# Antibody Fv design against phosphoribosylglycinamide formyltransferase

Target, a bacterial phosphoribosylglycinamide formyltransferase: MILSMRIITELKEILYAKGLTLKFVAQELEKRLNKPYTLANLSNKLRNETITYREMKLIAEIIGSNLELK

Starting Fv, numbered sequentially along each chain: VH: EVQLVQSGAEVKKPGASVKVSCKASGYTLTDYFMHWVRQAPGQGLEWIGYISLRYSAITYRRKFQGRVTMTADTSTSTVYMELSSLRSEDTAVYYCARPLSRESFYFLGYWGQGTLVTVSS VL: DVQVTQSPSSLSASVGDRVTITCRSSQSLLEFDGINLLSWYLHKPGKAPQLLIYEASSLASGVPDRFSGSGSGTDFTLTISSLQPEDFATYYCQQSYDPTQTFGQGTKVEIK

Modelled complex:
Amino acid sequence: MILSMRIITELKEILYAKGLTLKFVAQELEKRLNKPYTLANLSNKLRNETITYREMKLIAEIIGSNLELK
Amino acid sequence: EVQLVQSGAEVKKPGASVKVSCKASGYTLTDYFMHWVRQAPGQGLEWIGYISLRYSAITYRRKFQGRVTMTADTSTSTVYMELSSLRSEDTAVYYCARPLSRESFYFLGYWGQGTLVTVSS
Amino acid sequence: DVQVTQSPSSLSASVGDRVTITCRSSQSLLEFDGINLLSWYLHKPGKAPQLLIYEASSLASGVPDRFSGSGSGTDFTLTISSLQPEDFATYYCQQSYDPTQTFGQGTKVEIK
């Protein structure tokens, strides 16, 4: 049986495991999207579940892990 | 019941290495991070690093980078911490510690009994 | 790195006293999901550390309810409402907000 985790909880655990921060992810998103992207922007999108598929795919690339999108 | 049982006390010379073991029981080793924390005489607790077997990832405190290596043997449910180029200030009790739960993975709920490493200079 | 500083470094108290220990962080430990990534530990000579409080205010299993934690962001407090003989120990706060974790310097609670 495969245990399911919320995407946000999985992201937190992967960041923690790899010694990365949400701030780092936001900085990398800003570079890849070529537009302003703050820690506050990322945090709000994660909290409100308004983050896009494109953004989640970029996050997965930045952290080097596969995230299960639901 | 979760238990972490560590290897016995060690006495080492400066320049040597020490490898402390932490045998886990009562849970699946690969599901949880394993942290290492030490306390030198008269000092507070000092975090060394952690290993995540689930994500094949390791994070060390900068001051230990290059001198510490954390490994695991899942067949014996054991995690190891090796500290090289020992100095007298590395004399301490070394603890392994596991997170409280998968959900509360930030907080160290289970601790080994400690291993005294003495470095005579 | 995120630093945490405890106050006081030591204190003397009698059984039955109310004890308050503070922990101040160099930056906010409030994670985006509303959780403070701060914990409190008790440590006695010859014994392993024991988790008392997690998420700033949640009591760990098996810990007596005379222990409580409060605070958010940068300022946190551990309170022992009525000190018992077994509570004479050194107490540590720990931040887990930064993956490079840090403990406070410790607060030694001694019998008066």

All structures and outcomes here are computed, not measured in the laboratory.

## Around target Glu13 and Tyr16

Step 1 makes the light-chain substitution Gln101→His in CDR-L3, and the design ranks about level with the start. Histidine keeps the hydrogen bond to target Tyr16 and also rests against that residue, while heavy-chain Ala57 loses contact with target Lys18. Either polar side chain seems to serve, and Gln101 stays.

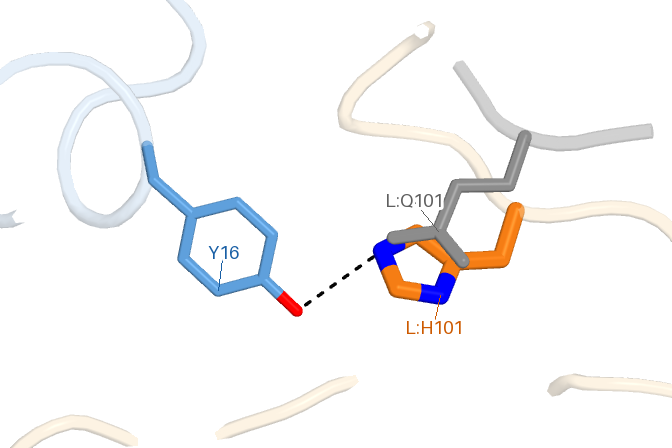
Light-chain Gln101→His beside target Tyr16, with the old side chain in gray, the new one in orange and the target in blue. These views use one predicted model apiece and draw its polar contacts as dashes; the text counts only contacts that most of the models share.

Step 2, heavy-chain Arg54→Lys in CDR-H2, leaves the prediction essentially unchanged. Arginine only grazes target Glu13, whereas lysine forms a salt bridge with it. The new pair may add little because heavy-chain Arg102 already supplies that glutamate with a positive partner. Arg54 is retained.

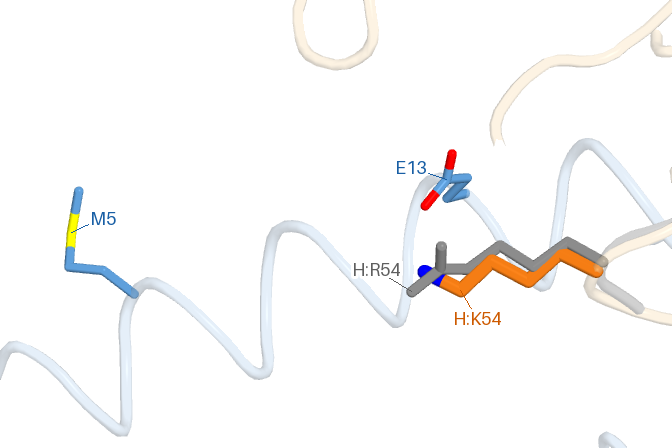
Heavy-chain Arg54→Lys with target Met5 and Glu13.

Step 3 tries heavy-chain Phe105→Met in CDR-H3 and comes out neither ahead nor behind. Methionine lies against target Lys12, Glu13 and Tyr16, just as phenylalanine does, which suggests that a long hydrophobic side chain can stand in for the ring. The start remains the running best.

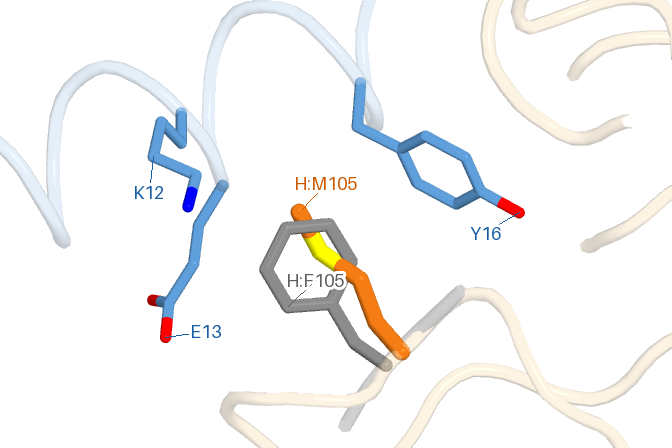
Heavy-chain Phe105→Met with target Lys12, Glu13 and Tyr16.

Step 4, heavy-chain Phe33→Ile in CDR-H1, ranks higher and becomes the running best. Isoleucine still meets target Tyr16 and Ala17 but gives up the close contact with Glu13. Elsewhere, light-chain Pro99 reaches target Thr21, heavy-chain Ala57 parts from target Ala17, and light-chain Gln101 loses its hydrogen bond to target Tyr16. The smaller side chain may let the loops settle differently, though the contacts do not clearly explain the gain.

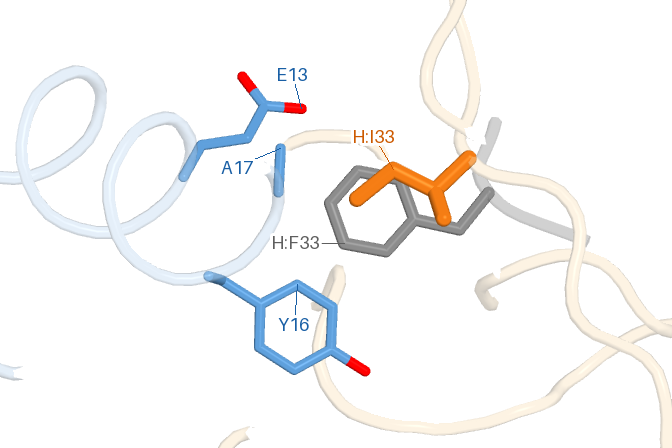
Heavy-chain Phe33→Ile with target Glu13, Tyr16 and Ala17.

## CDR-L1 between target Lys12 and Arg47

Step 5 introduces light-chain Phe32→Ile, which roughly ties with the running best. Phenylalanine sits among target Ile8, Lys12, Leu22, Ser43 and Leu46, and its backbone hydrogen-bonds to Arg47. Isoleucine drops the Ile8 and Leu46 contacts and keeps the rest, so those hydrophobic contacts appear dispensable. The substitution is not carried forward.

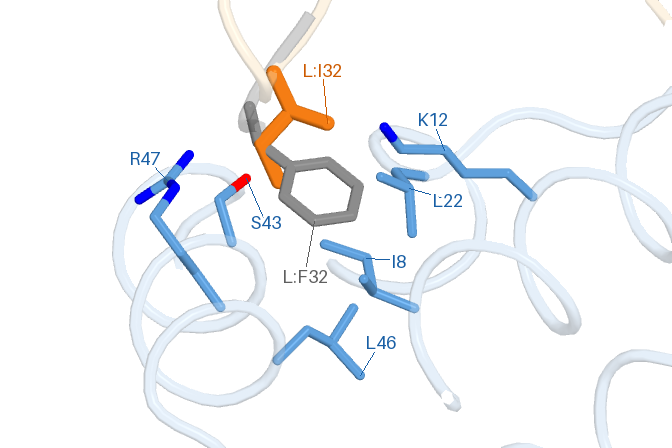
Light-chain Phe32→Ile with target Ile8, Lys12, Leu22, Ser43, Leu46 and Arg47.

In step 6, light-chain Phe32→Met gives a predicted binder of about the same strength. Methionine trades contact with target Leu46 for contact with Arg47, and neighboring light-chain Asp33 gains a salt bridge to that arginine. The site seems indifferent to which of these hydrophobic shapes it receives, and the running best stands.

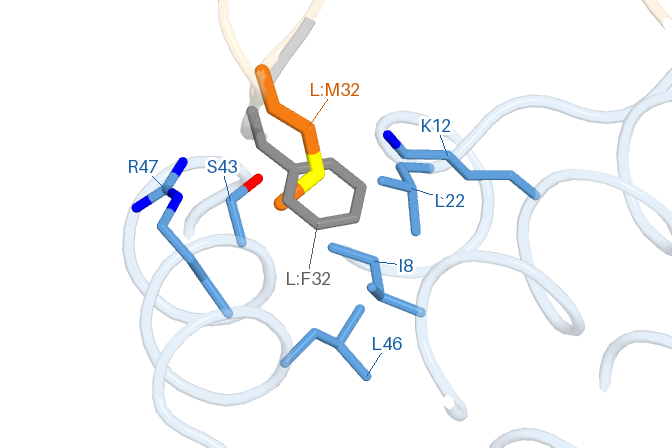
Light-chain Phe32→Met with target Ile8, Lys12, Leu22, Ser43, Leu46 and Arg47.

## The heavy-chain loops beside target Glu13

Step 7, heavy-chain Phe105→Lys, is expected to be a weaker binder and is set aside. Lysine stays against target Glu13 but loses Lys12 and Tyr16. Contacts gained elsewhere, including a restored hydrogen bond from light-chain Gln101 to target Tyr16, do not compensate. The likely cost is lost hydrophobic coverage, perhaps compounded by a positive charge near target Lys12.

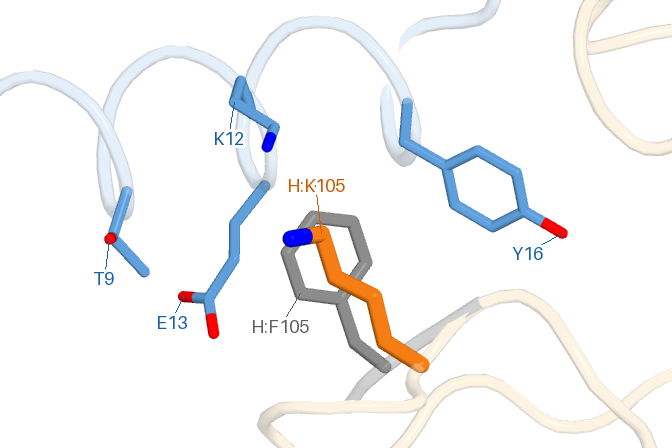
Heavy-chain Phe105→Lys with target Thr9, Lys12, Glu13 and Tyr16.

With heavy-chain Arg54→Ser in step 8, the ranking hardly moves. Serine has no consistent contact with the target, while heavy-chain Tyr106 picks up target Lys12 and light-chain Phe32 leans on target Arg47. Since arginine, lysine and serine fare alike, position 54 appears peripheral. Arg54 stays.

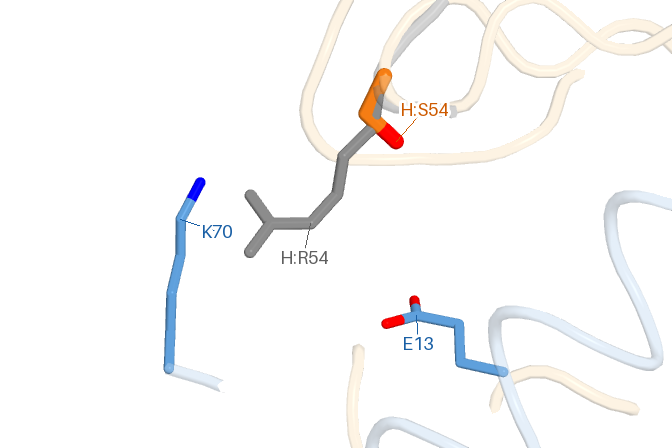
Heavy-chain Arg54→Ser with target Glu13 and Lys70.

## CDR-H2 and CDR-L1

Step 9 combines heavy-chain Pro99→Thr and Tyr50→Pro with light-chain Glu31→Asp and Phe32→Asp, and comes out far ahead in the prediction. All four substitutions enter the running best.

Light-chain Asp32 replaces the ring's hydrophobic contacts with salt bridges to target Lys12 and Arg47 and a hydrogen bond to Ser43, keeping the backbone bond to Arg47. Light-chain Asp31 preserves the bridge to target Lys12, and light-chain Asp33 adds one to target Arg47. A row of carboxylates now faces a basic patch.

Heavy-chain Pro50, in CDR-H2, merely brushes target Ala17, giving up tyrosine's contact with Tyr16 and its hydrogen bond to that residue's backbone. Heavy-chain Ile33 and His35 also lose interactions with target Tyr16. Target Ala17 loses heavy-chain Tyr55 but gains heavy-chain Ala57, along with a hydrogen bond from heavy-chain Thr59 to its backbone. Heavy-chain position 99, in CDR-H3, has no stable target contact before or after. Charge matching and a reseated CDR-H2 are both plausible causes, but no single substitution can be credited.

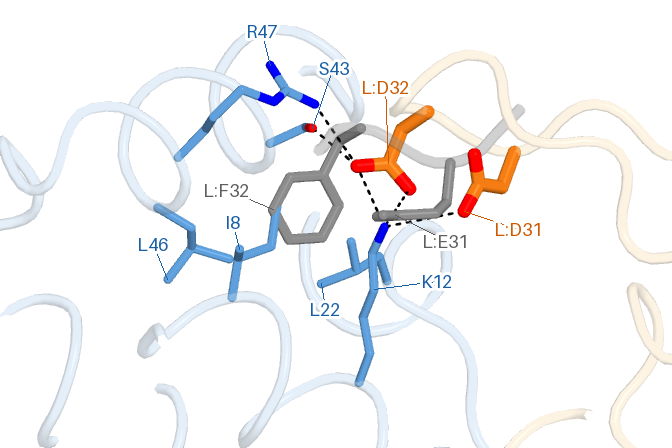
Light-chain Phe32→Asp and Glu31→Asp with target Ile8, Lys12, Leu22, Ser43, Leu46 and Arg47.

Step 10 makes heavy-chain Ser52→Asp and Tyr55→Ile together with light-chain Asp33→Gly and Asp98→Arg. It ranks far lower and is dropped. No reliable bound arrangement emerges, so only the old contacts offer clues. Heavy-chain Tyr55 hydrogen-bonds to target Glu13, which an isoleucine side chain cannot do, and glycine cannot form the salt bridges of light-chain Asp33. Heavy-chain Ser52 and light-chain Asp98 only skim the target, but their replacements alter the local charge. Which change does the damage is unresolved.

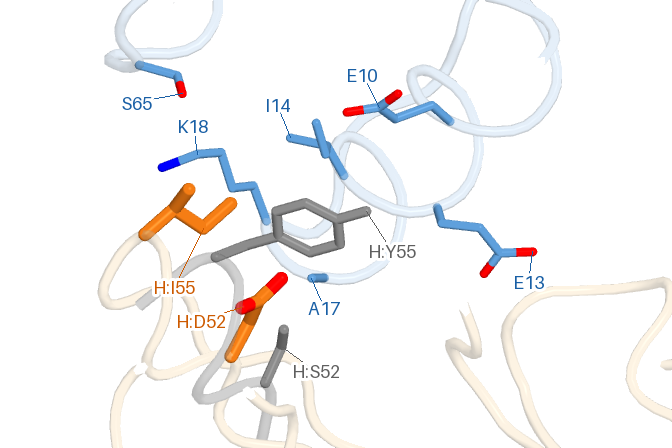
Heavy-chain Tyr55→Ile and Ser52→Asp with target Glu10, Glu13, Ile14, Ala17, Lys18 and Ser65.

Step 11 brings together heavy-chain Ile33→Phe, Tyr55→Arg, Ala57→Ser and Glu103→Asp, yielding a much poorer predicted binder that is not kept. Again the Fv cannot be placed with confidence. In the running best, Tyr55 lies against target Glu13 and Ile14, and Ala57 against target Ala17 and Lys18, while Ile33 and Glu103 make only glancing contact. This step and the previous one both remove heavy-chain Tyr55, which points to its importance without isolating it.

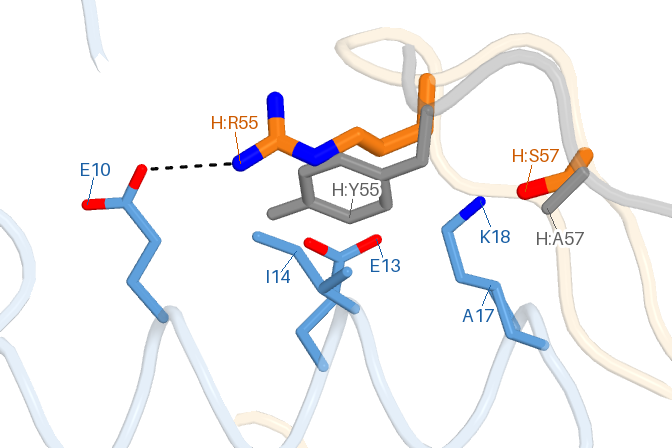
Heavy-chain Tyr55→Arg and Ala57→Ser with target Glu10, Glu13, Ile14, Ala17 and Lys18.

## CDR-H1

Step 12, heavy-chain Asp31→Ser, ranks on a par with the running best. Aspartate is just within reach of target Glu13, and serine makes no lasting contact. Removing a negative charge near a glutamate could ease repulsion, but the two are probably too loosely associated for that to matter. The aspartate remains.

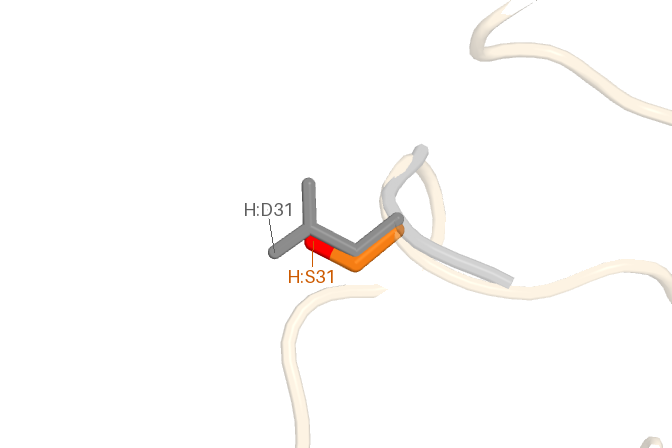
Heavy-chain Asp31→Ser, with no target residue near enough to be drawn.

## CDR-H3 and the light chain around target Lys12

Step 13 joins heavy-chain Pro50→Tyr and Phe105→Leu to light-chain Asp31→Glu and Ser96→Gly, and falls far behind in the prediction. Heavy-chain Tyr50 recovers its contacts with target Tyr16 and Ala17, and heavy-chain Ile33 and His35 return to Tyr16, but heavy-chain Thr59 loses its hydrogen bond. Heavy-chain Leu105 misses target Lys12, though light-chain Glu31 keeps its salt bridge there. In CDR-L3, Gly96 lacks serine's backbone hydrogen bond to target Tyr16, and Gln101 no longer rests on that residue. Several of these changes could contribute, and none of the substitutions is kept.

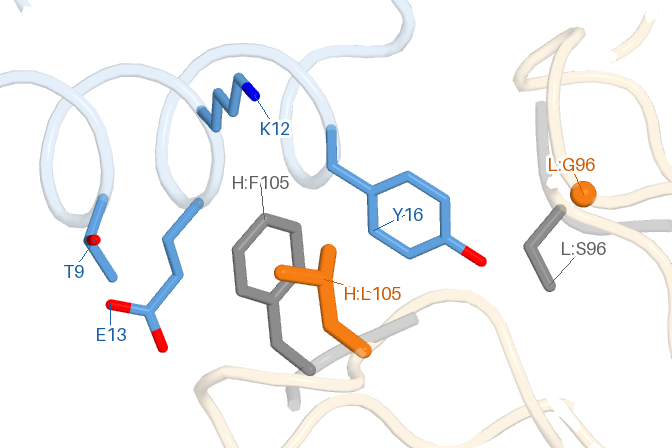
Heavy-chain Phe105→Leu and light-chain Ser96→Gly with target Thr9, Lys12, Glu13 and Tyr16.

Step 14, light-chain Asp33→Gln, makes no appreciable difference to the ranking. Glutamine touches target Ile8 in place of bridging to Lys12 and Arg47, and light-chain Asp32 also loses its salt bridge and backbone bond to target Arg47. The remaining aspartates at target Lys12 may be enough, which would make the Arg47 interactions less important than they look. Asp33 is retained.

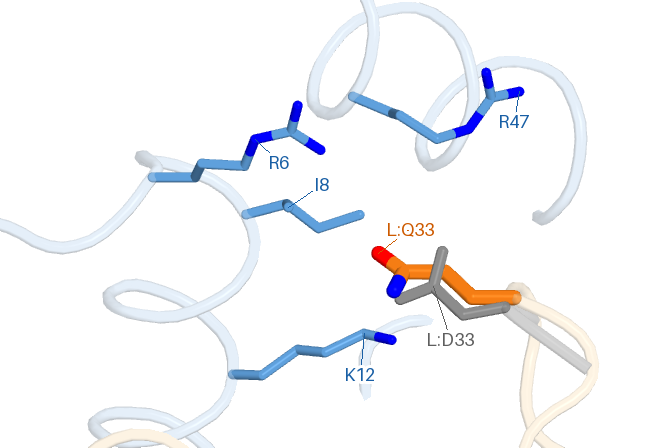
Light-chain Asp33→Gln with target Arg6, Ile8, Lys12 and Arg47.

In step 15, heavy-chain Phe105→Val ranks lower and is not adopted. Valine contacts target Glu13 and Tyr16 but falls short of Lys12, and heavy-chain Arg102 no longer lies against target Glu13. Given that methionine reaches Lys12 and is tolerated in the starting design, this position seems to need length as well as hydrophobicity.

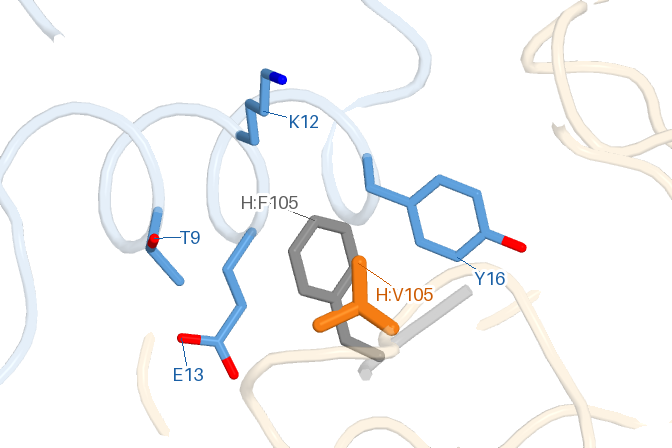
Heavy-chain Phe105→Val with target Thr9, Lys12, Glu13 and Tyr16.

## The whole interface

The overall best is the step 9 design, carrying heavy-chain Phe33→Ile, Tyr50→Pro and Pro99→Thr with light-chain Glu31→Asp and Phe32→Asp. It ranks far higher than the start, and its interface is predicted with moderate confidence.

Its sequence: VH: EVQLVQSGAEVKKPGASVKVSCKASGYTLTDYIMHWVRQAPGQGLEWIGPISLRYSAITYRRKFQGRVTMTADTSTSTVYMELSSLRSEDTAVYYCARTLSRESFYFLGYWGQGTLVTVSS VL: DVQVTQSPSSLSASVGDRVTITCRSSQSLLDDDGINLLSWYLHKPGKAPQLLIYEASSLASGVPDRFSGSGSGTDFTLTISSLQPEDFATYYCQQSYDPTQTFGQGTKVEIK

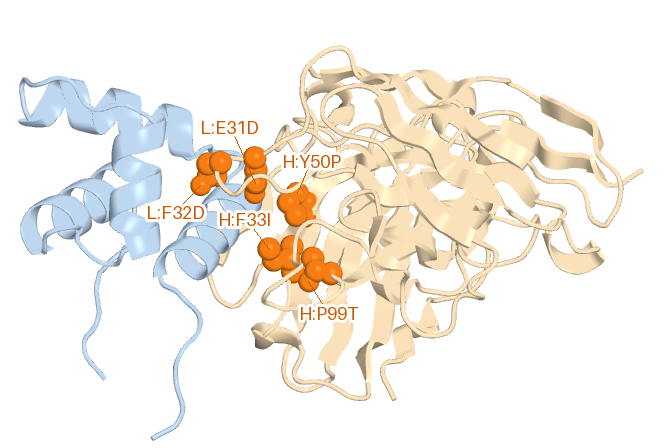
The whole final complex, with the target in pale blue, the binder in pale orange and side chains that differ from the start as orange spheres.

The predictions favor a binder that covers the target helix bearing Lys12, Glu13, Tyr16 and Ala17. The clearest preference is for a large hydrophobic side chain, phenylalanine or methionine, at heavy-chain 105. Isoleucine is favored over phenylalanine at heavy-chain 33.

Target Glu13 is met by a hydrogen bond from heavy-chain Tyr55 and the positive charge of heavy-chain Arg102. Target Tyr16 sits against heavy-chain Phe105 and Tyr106, with hydrogen bonds to light-chain Gln101 and the backbone of light-chain Ser96. Small heavy-chain residues, Ala57 and Thr59, meet target Ala17. Aspartates at light-chain 31 and 32 facing target Lys12 are favored as part of a set with heavy-chain Pro50 and Thr99. Heavy-chain 31 and 54 and light-chain 33 and 101 tolerate the single substitutions tried.

The predictions argue against a short or positively charged side chain at heavy-chain 105. Less certainly, since the evidence comes from combined substitutions, they also discourage replacing heavy-chain Tyr55 or light-chain Ser96.